Side-chain changes in a nanobody designed against a cupin protein

The target is a cupin type-2 domain-containing protein from Peptidiphaga gingivicola: MFPRGDRLPEGTFTGAAYLYPLEDNDLLNAGAVTFEPGARNNWHAHPVAQLLVVTAGEALCKEEGKPAVRVRTGESAYTPAGVRHWHGAVPDAEMTHVAVTLKGPDGPVEWGRPVTDEEYAQAAAEAV

The starting binder is a nanobody of 112 residues: EVQLVESGGGLVQAGGSLRLSCVASGISISNNAMAWYRQPPGNERDWVATILDDETYYADSVKGRFTVSRDNAKNTLYLQMNSLEPEDTATYYCWDLSRQIWGQGTLVTVSS

Here is the predicted structure of the unmutated complex.
């Protein structure tokens, strides 16, 4: 559906992930992000909300303090402002989602630490 | 207005060194994720290095030769490039991961 785009940088992603830009303006940023199997971003928080729409494959989405969930093709995940979370592909399949990130006066994404293999494996086991 | 401006590129002989700078305005680069990329002539843009807080990450092709750092007082990201090889010839860009903003690039040419 989308071109693969540029490789996202290691340090904020574990495994290979790619960004194809869709829109960037004063109100929002949107891009299609493709994750290889097992790839995921670091823990992070947005100053305003983010909407993910899965367009291919299956995602794991994890909010701090809540069980991980699976988000399948055609489904979406919404992350409120300030909530620490991460997302990525399931262990055995590539995943693509559109990420729509709202902009606000409070600044950019706050990136945290990488998701360990243990944390990822636990999320994959618990997600429904 | 947010701007990232790279400088410090030029012509250098193989084995030499260069220090690239990326001056940010309109944002603070402290406590955020910044990266260096490069685009060799006629090729795709490749990731080079990332700095996230106090942690640094490097592409295999540059490990041990390149060092990314930042100076919060000057709001400037640096890339120290040592033991340069002709394969390092490229336009080098800095990138703000949080805002997805690219600089204009600075050309590095490594002669054999």
């Amino acid at each position: 559906m989308f071109p693969r785009g540029d490789r996202l940088p290691e340090g904020t992603f574990t495994g290979a992930a790619y960004l194809y830009p869709l829109e960037d303006n004063d109100l929002l940023n949107a891009g299609a992000v493709t994750f290889e199997p097992g790839a995921r971003n670091n823990w992070h928080a947005h100053p305003v909300a983010q909407l993910l729409v899965v367009t291919a494959g299956e995602a794991l989405c994890k909010e701090e303090g809540k069980p991980a969930v699976r988000v399948r093709t055609g489904e979406s995940a919404y992350t409120p402002a300030g909530v620490r979370h991460w997302h990525g592909a399931v262990p055995d399949a590539e995943m693509t989602h559109v990420a729509v990130t709202l902009k606000g006066p409070d600044g950019p994404v706050e990136w945290g630490r990488p998701v360990t293999d243990e944390e990822y494996a636990q999320a994959a086991a618990e997600a429904v | 207005e947010v701007q990232l401006v790279e400088s410090g590129g030029g012509l250098v002989q193989a084995g030499g060194s260069l220090r690239l700078s990326c001056v940010a305005s309109g944002i603070s680069i402290s406590n955020n994720a910044m990266a260096w990329y490069r685009q060799p002539p006629g090729n795709e843009r490749d990731w080079v290095a990332t700095i996230l807080d106090d942690e640094t990450y490097y592409a295999d092709s540059v490990k041990g030769r390149f060092t990314v750092s930042r100076d919060n007082a000057k709001n400037t990201l640096y890339l120290q490039m040592n033991s340069l090889e002709p394969e390092d010839t490229a336009t080098y860009y800095c990138w703000d991961l949080s805002r997805q903003i690219w600089g204009q690039g600075t050309l590095v040419t490594v002669s054999s």

The site combines target loop residues D6 to T12 and K103 with strand residues including L19, P21, D24, N29 and W111. Initially, binder framework residues Y37, R45 and W47 meet the D6 to T12 loop, while the binder's complementarity-determining regions (CDRs) touch both that loop and the strands. Numbering is sequential along each chain and follows no antibody scheme.

All structures and binding outcomes here are computed, and none is measured. Each step mutates the incumbent, the best design so far.

The first step makes L52K/Y57F in CDR2, and this form of the binder is predicted to grip the target far less tightly. Binder L52 originally rests against target W111, and binder Y57 against target E10 and G11. The mutant cannot be placed reliably, so neither mutation can be singled out, and both are dropped.

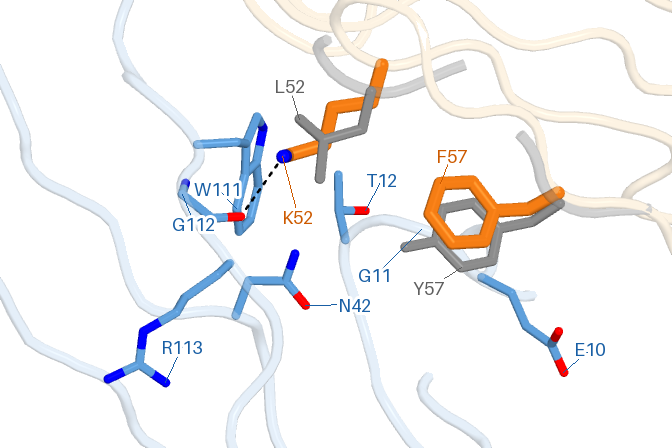
L52K/Y57F near target E10, G11 and W111, with old side chains in gray, new ones in orange and target residues in blue. In every panel, a dashed line is a polar contact in that particular model; only those that persist from model to model count as bonds in the text.

The next step is Q100W in CDR3, which, put simply, is expected to make the binder stick more tightly. The glutamine's hydrogen bond to target N29 gives way to tryptophan contacts with target L19, N29 and A30. Covering this strand surface with a broad ring plausibly outweighs the lost polar interactions, which include those of binder R45 and S98. The mutant becomes the incumbent.

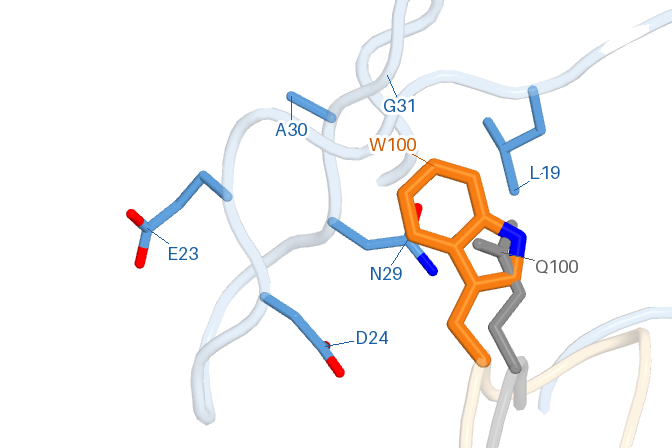
Q100W with target L19, N29 and A30.

In the presence of S98L/W100V, modelled binding appears diminished. Binder position 98, previously in only glancing contact, now leans on target P108 and hydrogen-bonds through its backbone to target N29. The valine touches target P21 in place of the tryptophan's wider patch. Lost coverage is a likely cause, though the pairing prevents a firm attribution. Neither mutation is kept.

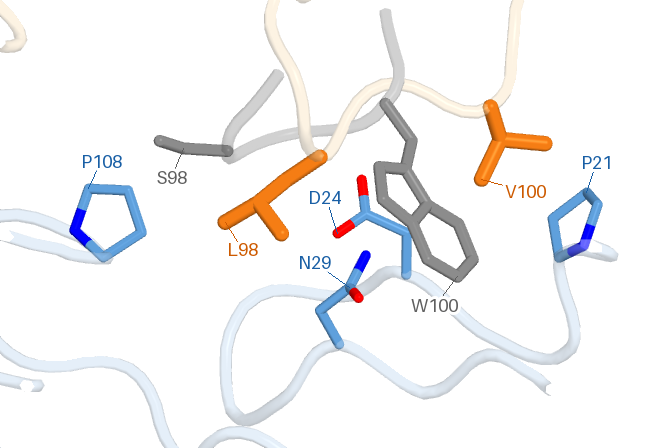
S98L/W100V with target P21, D24, N29 and P108, the old binder superimposed on the new pose.

With T50Y included in CDR2, the binder is predicted to underperform the incumbent. The threonine hydrogen-bonds to the backbone of target E10, whereas the tyrosine lies against target P9. The binder shifts, regaining the salt bridge from its R45 to target D6 but losing contacts with target E10, T12 and W111. The rearrangement seems to cost more than it returns, and threonine stays.

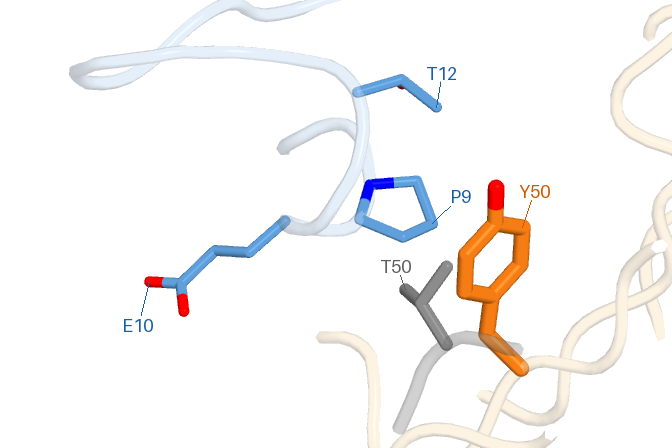
T50Y with target P9, E10 and T12.

The A35S/L97W form is computed to grip the target much less tightly. In the incumbent, A35 of CDR1 and L97 of CDR3 both touch target P9, and the leucine also reaches target T12. Added polarity or bulk may disturb this fit, but there is no dependable mutant complex to show how. The pair is discarded.

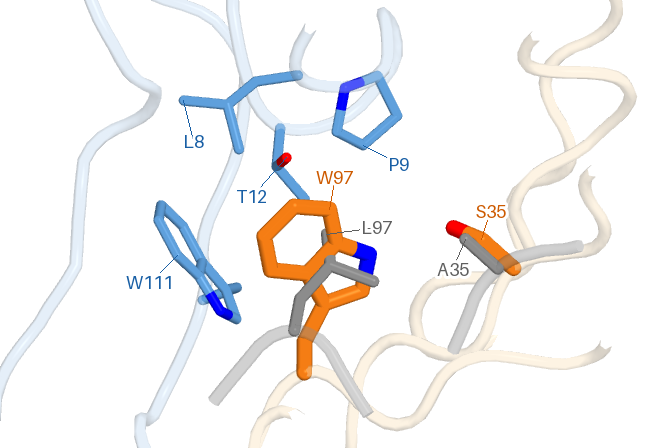
A35S/L97W with target L8, P9, T12 and W111.

Put simply, L97K is predicted to make the binder stick far less tightly. The leucine's contacts with target P9 and T12 have no counterpart to inspect, because the mutant finds no convincing placement. A positive charge may be poorly tolerated beside this part of the loop. The incumbent stands.

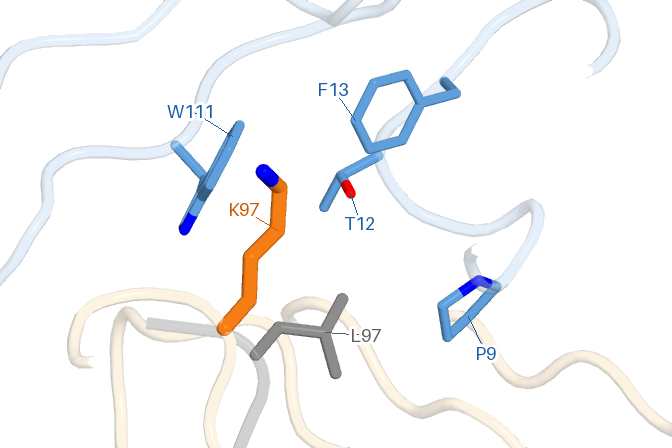
L97K with target P9, T12, F13 and W111.

In the presence of L52P, computed binding appears weaker. The incumbent's leucine only grazes target W111 and its surroundings, while the proline settles against target T12. Binder R99 gains a salt bridge to target D24 but also approaches the positive target K103. These contacts do not clearly explain the decline, and the leucine is retained.

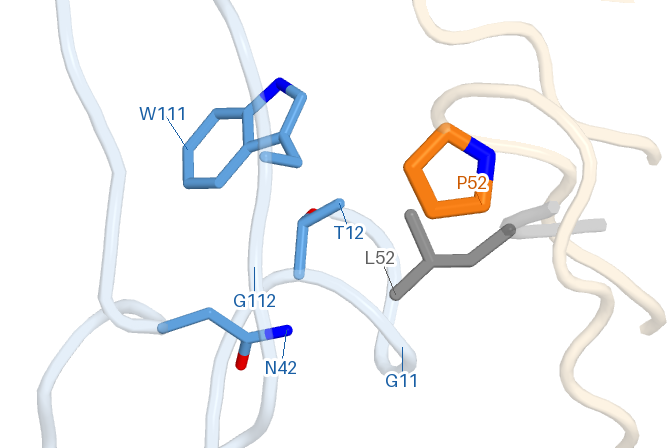
L52P with target G11, T12 and W111.

As long as it carries L97F, the binder is expected to trail the incumbent. Phenylalanine touches target P9 and T12 just as leucine does, while contact with target W111 passes from binder A33 to L52. The larger ring reaches no new partner and may fit less comfortably, so it is not carried forward.

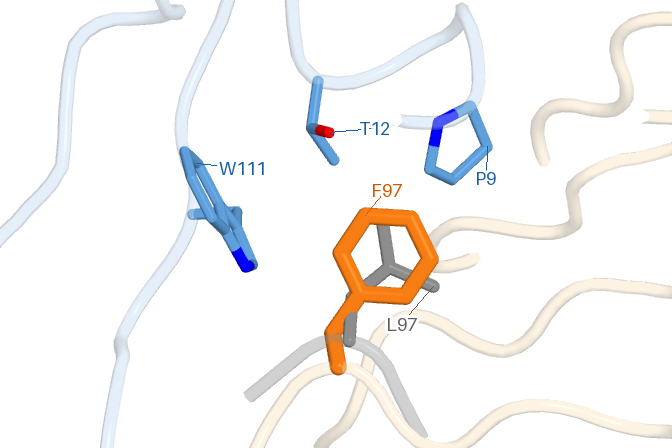
L97F with target P9, T12 and W111.

The E55D/L97E form is predicted to grip the target more tightly and becomes the incumbent. Binder E97 keeps the leucine's contacts with target P9 and T12, adds a hydrogen bond to T12 and reaches target W111. Binder position 55, in CDR2, has no lasting contact before or after. Glutamate, which combines an aliphatic stem with a hydrogen-bond acceptor, is therefore the likelier contributor, although it is not tested alone.

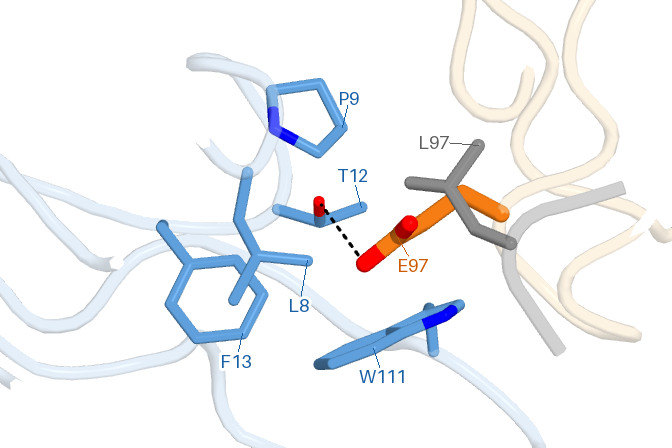
L97E with target P9, T12 and W111.

Applied to this incumbent, T50Y is expected to make the binder stick far more tightly. The hydrogen bond to the target E10 backbone is replaced by ring contacts with target P9 and G11, and the binder shifts. Its D46 forms a salt bridge with target R7, which its W47 also touches, while its E97 leaves target P9 and T12. The mutation is kept. Since it was unfavorable before E55D/L97E, that pair probably permits a different seating on the loop.

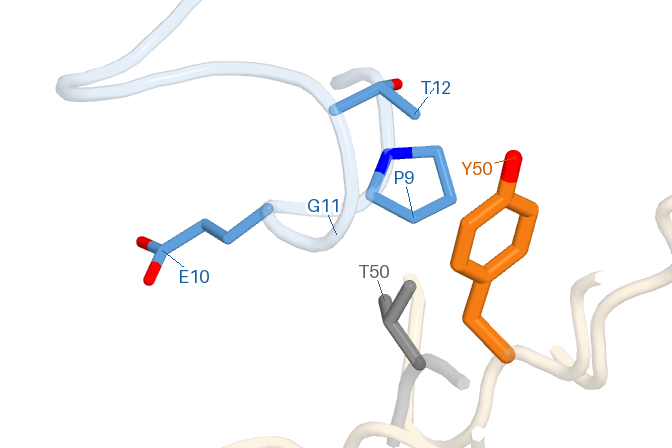
T50Y with target P9, E10, G11 and T12.

In the presence of W100N, predicted binding is greatly diminished. Binder W100 now spans target L19, P21, N29, A30 and G31, and the asparagine variant yields no trustworthy complex. A small amide presumably cannot cover this largely nonpolar patch, in keeping with the earlier advantage of tryptophan over glutamine. Tryptophan remains.

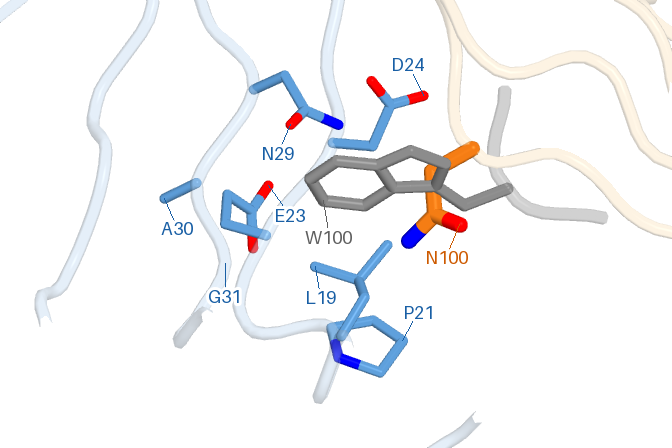
W100N with target L19, P21, N29, A30 and G31.

With S28T included in CDR1, the binder is expected to track the incumbent closely. Neither serine nor threonine makes a persistent contact with the target, so the extra methyl group apparently has little to act on. The incumbent is unchanged.

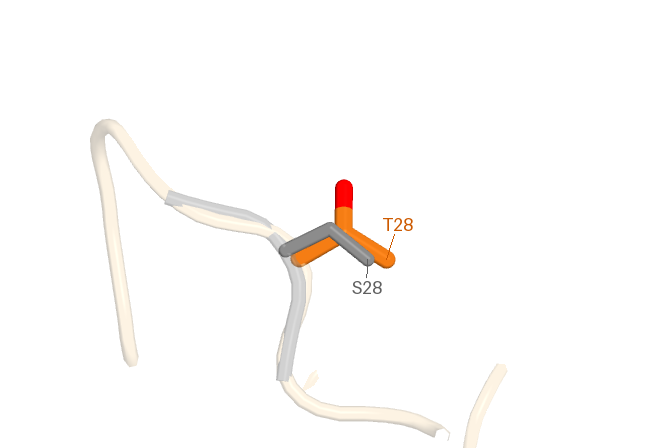
S28T, with no target residue near enough to be drawn.

The Y50L form is modelled to grip the target about as tightly as the incumbent. Leucine preserves the tyrosine's contacts with target P9 and G11, and added CDR3 contacts bring no evident advantage. This suggests that nonpolar contact suffices here, without a ring or hydroxyl group. The incumbent keeps Y50.

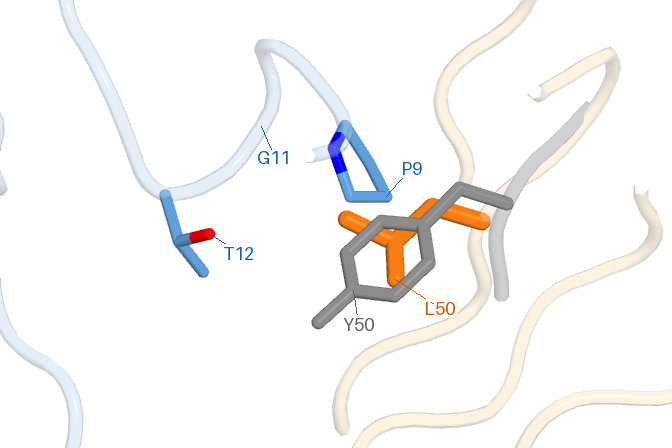
Y50L with target P9, G11 and T12.

Put simply, A35V is predicted to make the binder stick much less tightly. Alanine only brushes target P9, whereas valine presses against it. Binder W95 loses its own contact with that proline and meets target L19 instead. The branched side chain may crowd a space that the tryptophan uses better, and it is rejected.

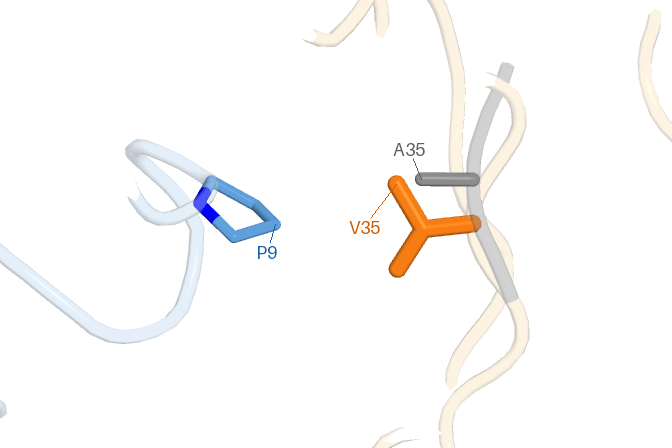
A35V with target P9.

In the presence of L52Y/W100H, computed binding falls sharply. Binder Y52 keeps the leucine's contact with target W111 and adds a hydrogen bond to its backbone. Binder H100 touches target L19 and hydrogen-bonds to N29, but gives up P21, A30 and G31. The bridge from binder D46 to target R7 also disappears. These losses plausibly outweigh the new bonds, though the mutations' separate effects are unknown. Both are dropped.

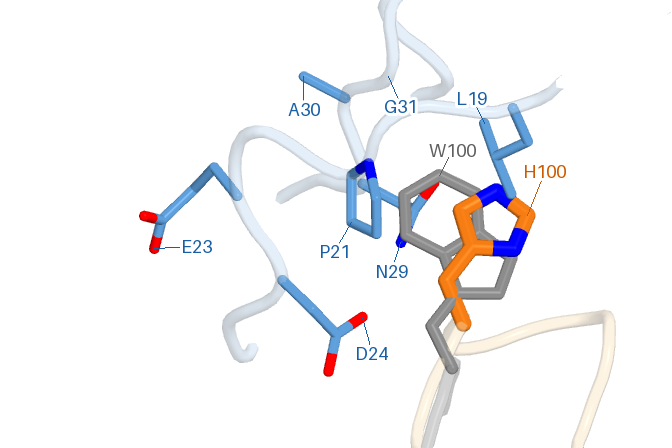
W100H with target L19, P21, N29, A30 and G31.

As long as R99L is included in CDR3, the binder is predicted to fall short of the incumbent. The arginine forms a salt bridge with target D24 despite lying near target K103, while leucine scarcely reaches either. The attraction seems worth more than relief from the nearby like charge, so arginine stays.

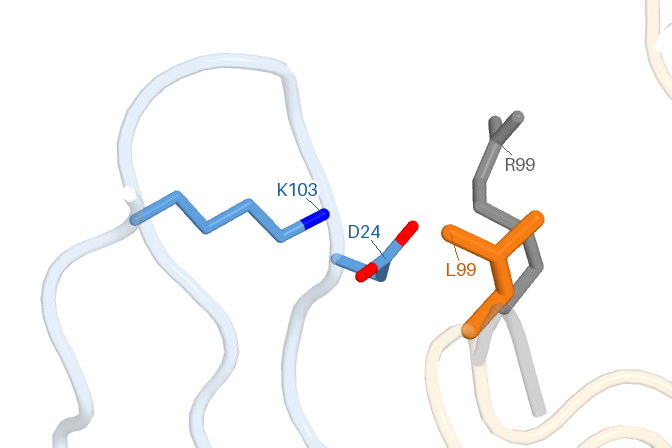
R99L with target D24 and K103.

The best design overall carries T50Y/E55D/L97E/Q100W, has a confidently modelled interface and is predicted to bind far better than the starting nanobody. Its sequence is: EVQLVESGGGLVQAGGSLRLSCVASGISISNNAMAWYRQPPGNERDWVAYILDDDTYYADSVKGRFTVSRDNAKNTLYLQMNSLEPEDTATYYCWDESRWIWGQGTLVTVSS

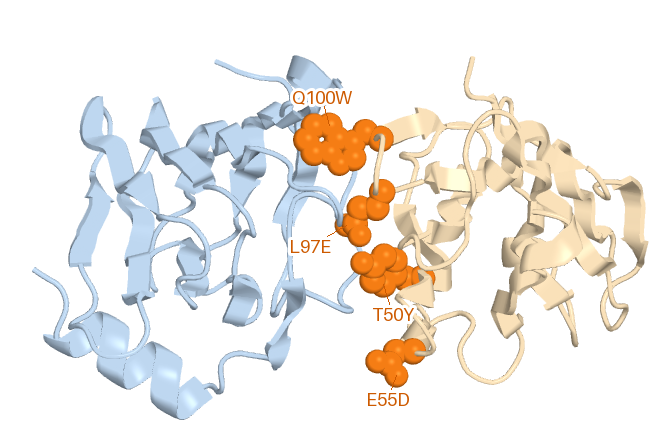
The whole final complex, with the target in pale blue, the binder in pale orange and the side chains of T50Y/E55D/L97E/Q100W as orange spheres.

The predictions favor a binder that covers the target's strands while holding its D6 to T12 loop. On the strands, they favor a large aromatic side chain at binder position 100, where tryptophan spans target L19, P21 and N29 to G31, along with arginine at 99 opposite target D24. Leucine at binder position 52 rests on target W111, and no variant replacing it does better.

Along the loop, binder Y37, R45, D46, W47 and W102 engage target D6 and R7, while binder W95 and Y57 meet target P9 and G11, although none of these is mutated alone. Binder position 50 is served about equally by tyrosine or leucine, but tyrosine's advantage over threonine emerges only with E55D/L97E, so these choices are best kept together. Binder position 35 is best left as a small alanine.

The predictions disfavor smaller or more polar residues at binder position 100, lysine or aromatic bulk at 97, valine at 35, proline at 52 and loss of the salt bridge at 99. They also caution against judging a mutation by a new hydrogen bond alone, since several variants gain one and still lose predicted affinity.